The target is the flagellar secretion chaperone FliS from Bacillota.

Target sequence: MNAFTTADVYKNQQVLTAPPEQLTLMLYNGAIRFINECIHAINEGKVEKAHNANIRTQQIISELMTTLDMQYDISKNLMALYDYIQYRLQMGNVKKDVAQMEEAKGLVTELRDTWLQAMKLARKERGADASDQAYARQRHG

Starting nanobody (VHH), numbered sequentially along the chain: QLQLVESGGGLVQAGGSMRLSCAASRNIDPLVMGWHRQAPGKQRELVAKIVPTLLLYADSVKGRFTISRDNTKNTVYLQMNSLKVEDTAVYYCAANDNEERQEYWGQGTQVTVSS

Predicted starting complex, target first:
Amino acid sequence: MNAFTTADVYKNQQVLTAPPEQLTLMLYNGAIRFINECIHAINEGKVEKAHNANIRTQQIISELMTTLDMQYDISKNLMALYDYIQYRLQMGNVKKDVAQMEEAKGLVTELRDTWLQAMKLARKERGADASDQAYARQRHG
Amino acid sequence: QLQLVESGGGLVQAGGSMRLSCAASRNIDPLVMGWHRQAPGKQRELVAKIVPTLLLYADSVKGRFTISRDNTKNTVYLQMNSLKVEDTAVYYCAANDNEERQEYWGQGTQVTVSS
């Protein structure tokens, strides 16, 4: 008896969600990539490409803002920082100003690096016992 | 309206230290504060910025310069150590009122590093 096909089993077991921390890292890296594309396009005089890359960056920053839980004081500070980054991106887009884009890139880069360090610390503390044991068990297959 | 007045600039030997101050005419608690500089014939560039939850430094000054703020005195500082001739520039204090989308600049203070 098998109430499910093999395909159904795989679909039910496809929990491929990255942890929330890895999704945030992907958003930071995406923003940095689009800022670089924007800066490159500005320097080449490709105004439409610069605009599109800037808009994609702003969309990523907006996504980061929507993920914040405003019950916490640190989230209020992060919201203010994301809002400042949006301001720099918006003015950098209007003026095609590489300096403001570079500032926005610097801020996102520092956020990403801080996030990476926080993830590394959390994994070290969380994984000292459990995940090493889990990985060792999975080698029996 | 916000007025920013820089002070502390001057002549210094390479390898020396100097601290710049930026006095604000009103409360700086909600403001994003920073320092920029402009060397002769170059565009103004970011040196350091204090934002909520983190500090940002230009790569060329990391480890040598430190930005700080004293909200009770409405003052921002830039401590510059191990100064190099290429640090010679006019240094500007900047403030951003993010809520009003308004940027303010000081008059600048000259820093000259001699070899």
């Amino acid at each position: 008896m098998n109430a499910f096909t093999t395909a159904d089993v795989y679909k039910n077991q496809q929990v491929l969600t990255a942890p929330p921390e890895q999704l945030t890292l992907m958003l930071y890296n995406g923003a940095i990539r689009f800022i670089n594309e924007c800066i490159h396009a500005i320097n080449e005089g490709k105004v439409e490409k610069a605009h599109n890359a800037n808009i994609r960056t702003q969309q990523i920053i907006s996504e980061l803002m929507t993920t914040l839980d405003m019950q916490y004081d640190i989230s209020k500070n992060l919201m203010a920082l994301y809002d400042y980054i949006q301001y720099r991106l918006q003015m950098g887009n209007v003026k095609k100003d590489v300096a403001q884009m570079e500032e926005a890139k610097g801020l996102v880069t520092e956020l990403r690096d801080t996030w990476l360090q926080a993830m590394k610390l959390a994994r070290k503390e969380r994984g000292a016992d459990a995940s090493d044991q889990a990985y060792a068990r999975q080698r029996h297959g | 309206q916000l007025q920013l007045v820089e002070s502390g600039g001057g002549l210094v030997q390479a390898g020396g230290s100097m601290r710049l101050s930026c006095a604000a005419s009103r409360n700086i608690d909600p403001l994003v504060m920073g320092w920029h500089r402009q060397a002769p014939g170059k565009q103004r560039e970011l040196v350091a910025k204090i934002v909520p939850t983190l500090l940002l430094y230009a790569d060329s000054v990391k480890g040598r310069f430190t930005i700080s703020r004293d909200n009770t005195k409405n003052t921002v500082y830039l401590q510059m150590n191990s100064l190099k001739v290429e640090d010679t520039a006019v240094y500007y204090c900047a403030a951003n009122d993010n809520e009003e989308r308004q940027e303010y600049w000081g008059q600048g203070t000259q820093v000259t590093v001699s070899s």

All structures and outcomes described here are computed predictions, not experimental measurements.

## Trial 1: R101H/Q102G

R101H/Q102G yields a binder predicted to grip the target less firmly than the parent sequence, here the starting nanobody. In CDR3, Arg101 forms a salt bridge with FliS Asp83, hydrogen-bonds to its backbone and rests against FliS Tyr87, which binder Gln102 only grazes. The variant cannot be placed reliably on the target, so loss of the salt bridge is only a possible cause.

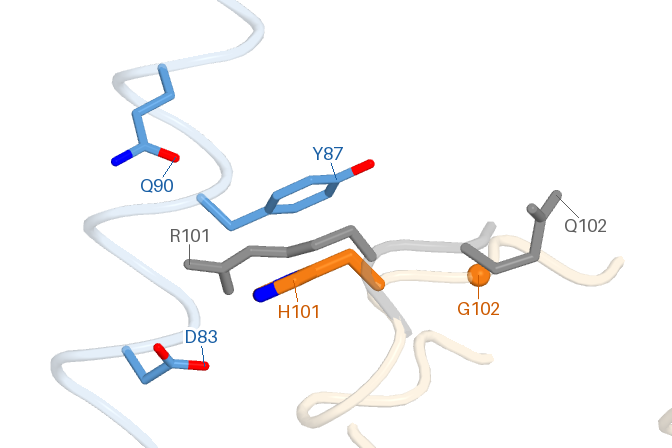
R101H/Q102G near FliS Asp83, Tyr87 and Gln90, with old side chains in gray, new ones in orange and target residues in blue. Only one of the repeated predictions is pictured each time, with dashes for its possible hydrogen bonds; a bond that most other predictions lack is treated as absent in the text.

## Trial 2: E103D

In the E103D variant, predicted recognition of the target is greatly improved over the parent sequence. Binder residue 103, in CDR3, forms a salt bridge with FliS Arg88 as either glutamate or aspartate. Elsewhere, binder Leu46, Asn98 and Arg101 gain contacts, while Lys49 loses its packing against FliS Tyr84. The shorter acid may let the loop settle closer to the target. E103D is carried forward.

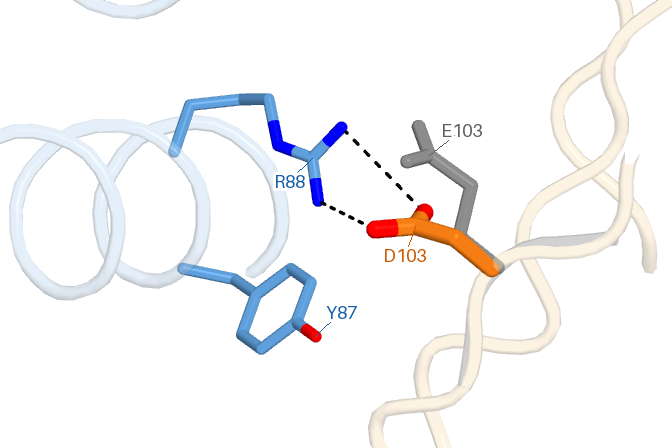
E103D beside FliS Tyr87 and Arg88.

## Trial 3: L54D

The binder carrying L54D falls far short of the parent sequence in predicted binding. Leu54 in CDR2 lies against FliS Leu81, Leu107 and Glu110. No dependable binding mode emerges for the variant, but a carboxylate would plausibly be costly to bury among leucines and next to another acid.

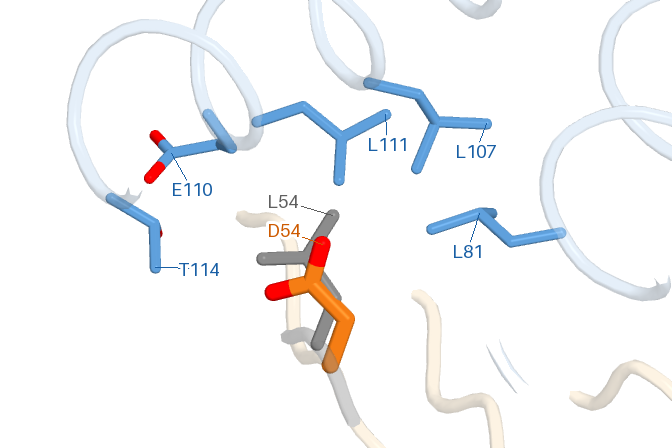
L54D laid onto the parent pose, with FliS Leu81, Leu107, Glu110 and Leu111.

## Trial 4: L54R/N98D/R101F

Judged against the parent sequence, the L54R/N98D/R101F variant's modelled hold on the target is much looser. Its placement is uncertain, so the new contacts are unknown. Arg54 would bring charge to the target's leucine patch, Asp98 would put an acid where Asn98 hydrogen-bonds to FliS Asp83, and Phe101 cannot keep the salt bridge to that residue. Any of these could contribute.

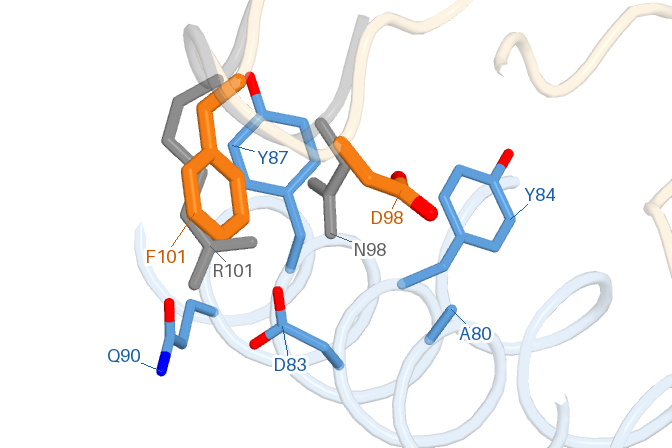
N98D/R101F laid onto the parent pose, with FliS Asp83, Tyr84 and Tyr87.

## Trial 5: N98Y/R101N

The predicted affinity of the N98Y/R101N variant, set against the parent sequence, comes out far behind. Binder Tyr98 touches FliS Ala80 and Asp83 but lacks the hydrogen bonds of Asn98. Binder Asn101 retains the contacts with FliS Tyr87 but gives up the salt bridge. Together, the substitutions strip polar partners from FliS Asp83, a likely reason for the decline.

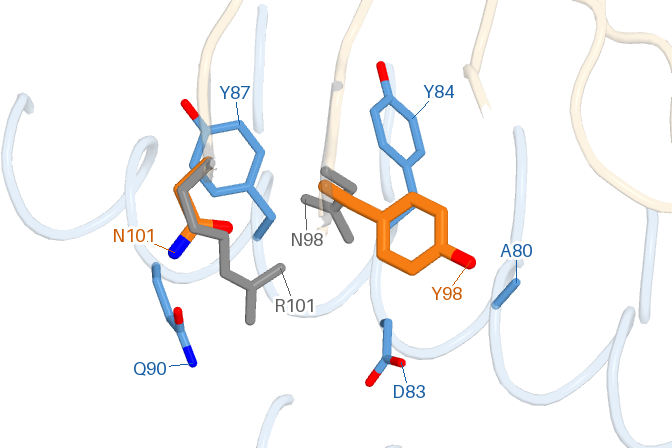
N98Y/R101N with FliS Ala80, Asp83, Tyr84 and Tyr87.

## Trial 6: L56K/N98L

Relative to the parent sequence, L56K/N98L is predicted to be a strongly affinity-reducing change. Binder residue 56 trades packing against FliS Gly106 and Leu107 for a salt bridge with Glu110, while binder Lys62 loses its own bridge to that acid. Leu98 contacts FliS Asp83, Tyr84 and Tyr87 without the hydrogen bonds of Asn98. Exchanging one salt bridge for another may do little to offset these losses.

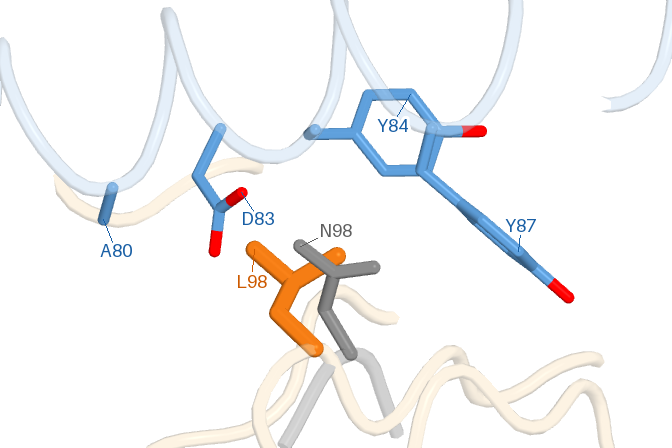
N98L among FliS Ala80, Asp83, Tyr84 and Tyr87.

## Trial 7: P52V/L54I/N96Y

P52V/L54I/N96Y yields a binder expected to grip the target more firmly than the parent sequence. Where Pro52 touches only FliS Asn77, Val52 also reaches Ala80 and Leu81. Ile54 adds FliS Leu111 to the contacts of Leu54, and Tyr96 extends from FliS Tyr84 to Tyr87. Broader nonpolar packing may outweigh the loss of two backbone hydrogen bonds and the binder's Lys62 salt bridge, although no single substitution can be credited. All three are carried forward.

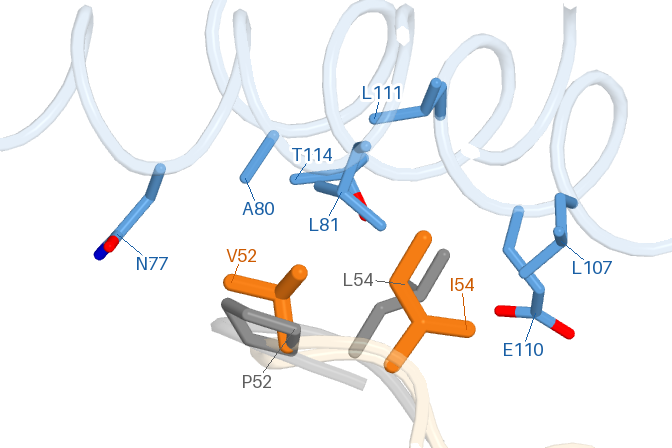
P52V/L54I with FliS Asn77, Ala80, Leu81, Leu107 and Leu111.

## Trial 8: V51L

In the V51L variant, computed recognition of the target is much poorer than in the parent sequence. Val51 in CDR2 nestles among FliS Leu81, Tyr84 and Leu107. Leu51 loses the last of these contacts, and neighbouring Val52 and Ile54 part from FliS Ala80 and Leu107, respectively. The longer side chain appears to disturb the seating of the loop.

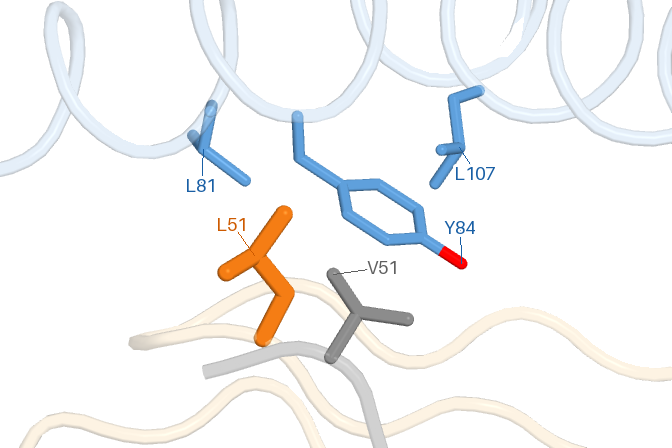
V51L against FliS Leu81, Tyr84 and Leu107.

## Trial 9: V32M

The binder carrying V32M roughly matches the parent sequence in predicted binding. This CDR1 residue leans on FliS Tyr84 in both forms, and the longer methionine finds no further partner. Val32 is retained.

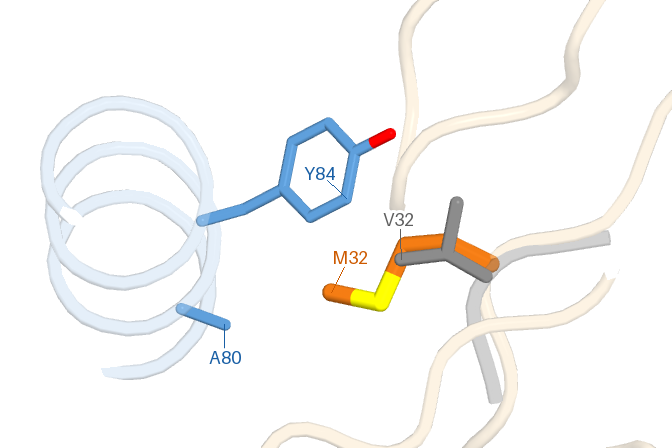
V32M near FliS Ala80 and Tyr84.

## Trial 10: V32I

Judged against the parent sequence, the V32I variant's modelled hold is neither appreciably firmer nor looser. Like valine, isoleucine contacts only FliS Tyr84, suggesting that the position tolerates extra nonpolar bulk without benefiting from it. The parent sequence is unchanged.

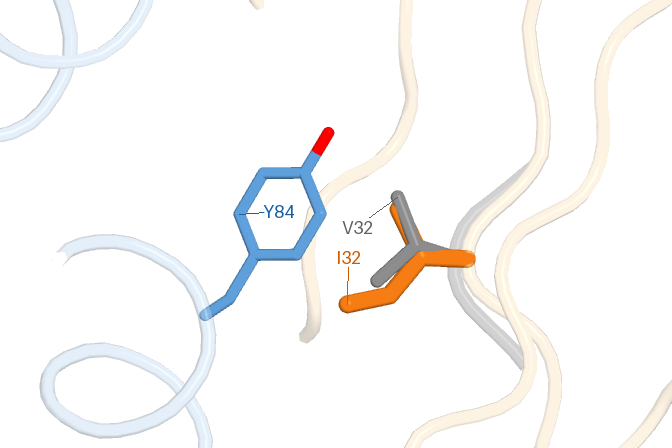
V32I beside FliS Tyr84.

## Trial 11: V52I

The predicted affinity of the V52I variant comes out about even with that of the parent sequence. Ile52 keeps the contacts of Val52 with FliS Asn77, Ala80 and Leu81, while binder Val51 loses touch with Leu81. The added carbon seems to offer no net advantage, and Val52 stays.

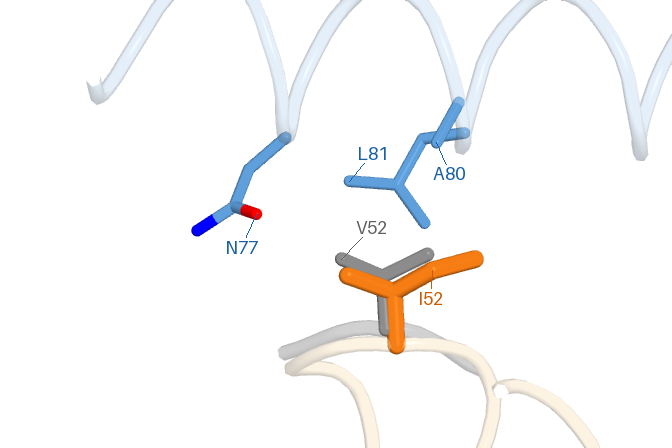
V52I with FliS Asn77, Ala80 and Leu81.

## Trial 12: R101V

R101V is computed to be an essentially affinity-neutral change to the parent sequence. Val101 still lies against FliS Tyr87 but loses the hydrogen bond to Gln90, and binder Asp103 gains contact with Tyr87. In this parent, Arg101 makes no salt bridge with FliS Asp83, which may explain why it is replaceable here. The substitution is not kept.

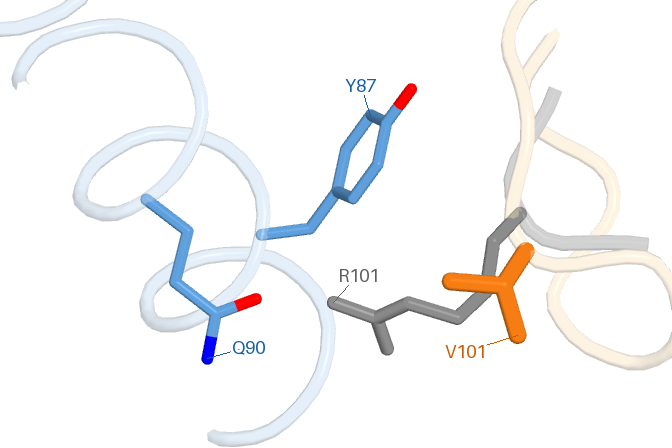
R101V near FliS Tyr87 and Gln90.

## Trial 13: K49I/I54W

K49I/I54W yields a binder predicted to grip the target more firmly than the parent sequence. Lys49 in CDR2 hydrogen-bonds to FliS Tyr84 and pairs with FliS Glu103, but sits near the target's like-charged Arg88. Ile49 simply packs against Tyr84. At binder position 54, tryptophan keeps FliS Leu81 and exchanges Leu107, Glu110 and Leu111 for Ile74, Asn77 and Leu78.

The nanobody shifts, bringing framework His36 and Gln43 onto FliS Glu103 and Val98, respectively, while binder Val51 and Val52 shed some contacts. Relief of charge repulsion and the new aromatic packing may both help, but their effects are not separated. Both substitutions are carried forward.

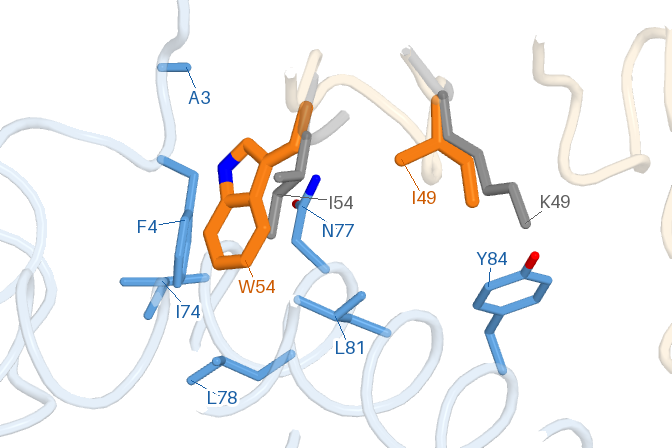
K49I/I54W, with the old binder laid onto the new pose, near FliS Ile74, Asn77, Leu78, Leu81 and Tyr84.

## Trial 14: Y96W/R101H

In the Y96W/R101H variant, predicted recognition is far poorer than in the parent sequence. Trp96 preserves packing against FliS Tyr84 and Tyr87 but lacks the hydrogen bond from Tyr96 to FliS Asp83. Arg101, which in this parent bridges to Asp83 and hydrogen-bonds to FliS Gln90, gives way to a histidine that hydrogen-bonds to Asp83 and touches Tyr87. Weaker polar pairing with this target acid is a plausible cause.

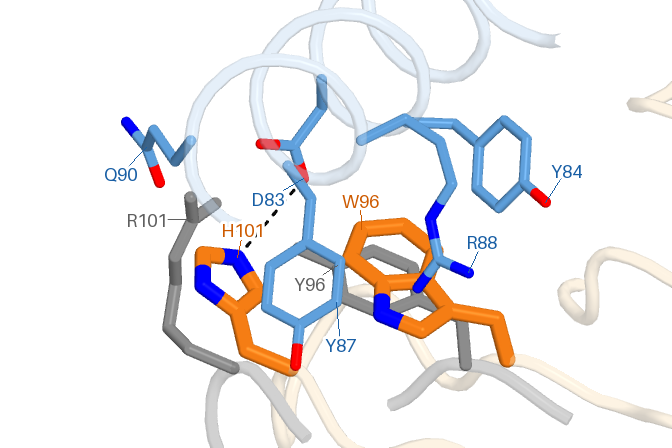
Y96W/R101H with FliS Asp83, Tyr84, Tyr87 and Gln90.

## Trial 15: L56Y/R101Y

The binder carrying L56Y/R101Y underperforms the parent sequence in modelled binding. Tyr56 adds FliS Gly106 and Leu107 to the existing Glu110 contact, whereas Tyr101 replaces the arginine's polar bonds with packing against FliS Tyr87 and Gln90. Binder Leu46 and Trp54 also lose FliS Leu107 and Leu78, respectively. The added aromatic surface apparently fails to compensate.

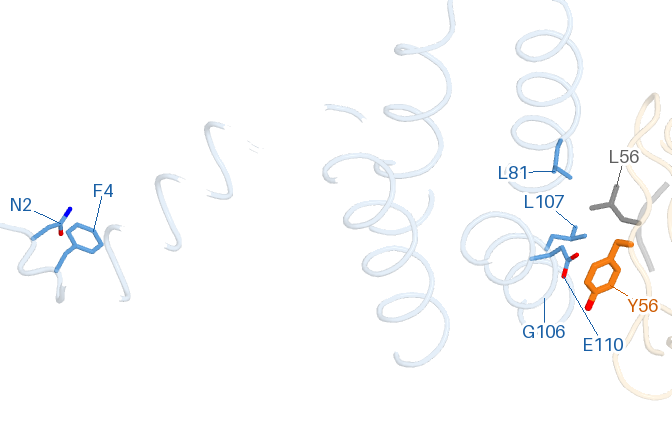
L56Y near FliS Gly106, Leu107 and Glu110.

## Trial 16: V51L/W54L

Judged against the parent sequence, the V51L/W54L variant's predicted hold is much looser. Binder residue 51 loses its backbone hydrogen bond to FliS Asn77 and its contact with Leu81, and binder Thr53 also loses its bond to Asn77. Of the target patch covered by Trp54, leucine reaches only Leu81. The result agrees with the earlier V51L trial, though reduced packing at position 54 may also contribute.

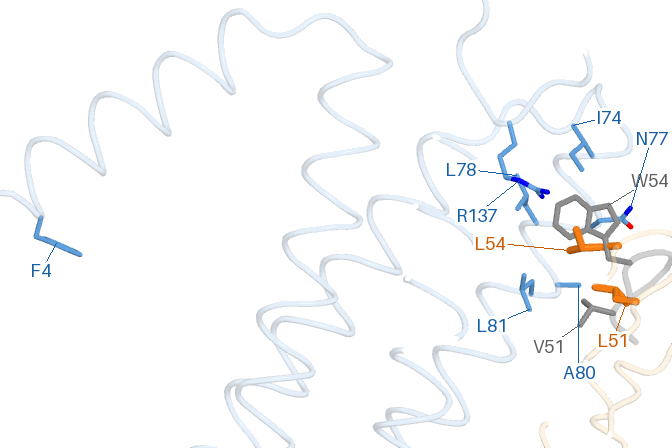
V51L/W54L with FliS Ile74, Asn77, Leu78, Ala80 and Leu81.

## Trial 17: V32I/L56T/Y96S

The computed affinity of the V32I/L56T/Y96S variant comes out far behind that of the parent sequence. Ile32 keeps FliS Tyr84, and Thr56 touches FliS Leu107 as well as Glu110. Ser96 scarcely reaches the target's Tyr84 and Tyr87 and loses the hydrogen bond to Asp83. The binder moves, separating His36 from FliS Glu103 and Leu46 from FliS Leu107. As V32I alone is neutral in an earlier parent, loss of the Tyr96 ring is a reasonable suspect, but an effect of L56T cannot be excluded.

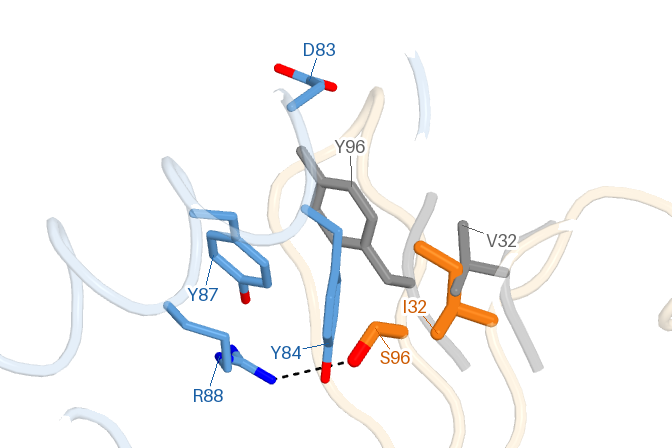
V32I/Y96S with FliS Asp83, Tyr84, Tyr87 and Arg88.

## Final design and target preferences

The best design is that of trial 13. It differs from the starting nanobody by K49I/P52V/L54W/N96Y/E103D and is predicted to bind far better, with a confidently modelled interface.

Final sequence: QLQLVESGGGLVQAGGSMRLSCAASRNIDPLVMGWHRQAPGKQRELVAIIVVTWLLYADSVKGRFTISRDNTKNTVYLQMNSLKVEDTAVYYCAAYDNEERQDYWGQGTQVTVSS

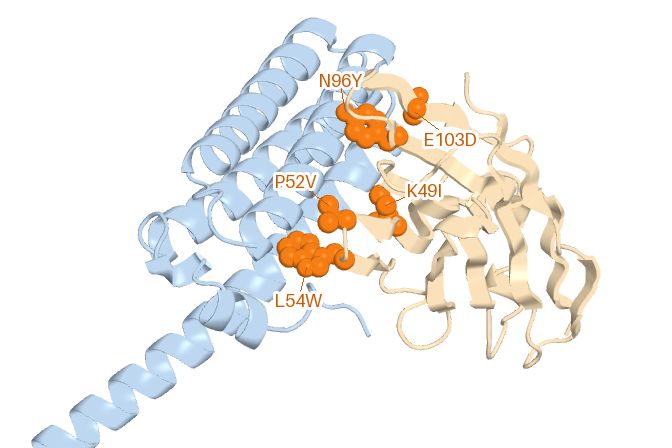
The final complex, with FliS in pale blue, the binder in pale orange and side chains that differ from the start as orange spheres.

The predictions favor a largely nonpolar CDR2 against the helical FliS surface from Ile74 to Tyr84. Binder position 51 prefers compact valine to leucine, position 52 accepts valine or isoleucine, and Ile49 and Trp54 are favored as a pair. In CDR1, valine, isoleucine and methionine serve about equally at position 32. Framework His36, Leu46 and Lys62 extend the interface to FliS Glu103, Leu107 and Glu110.

In CDR3, the predictions favor aspartate over glutamate at position 103, opposite FliS Arg88, which is the clearest gain from a single substitution. They also favor designs that cover FliS Tyr84 and Tyr87 while giving Asp83 polar partners, as binder Tyr96 and Arg101 do, although valine can replace the arginine in a parent lacking its salt bridge. They argue against an acid at binder position 54, leucine at position 51, and combinations that shrink Tyr96 or remove polar bonds to FliS Asp83.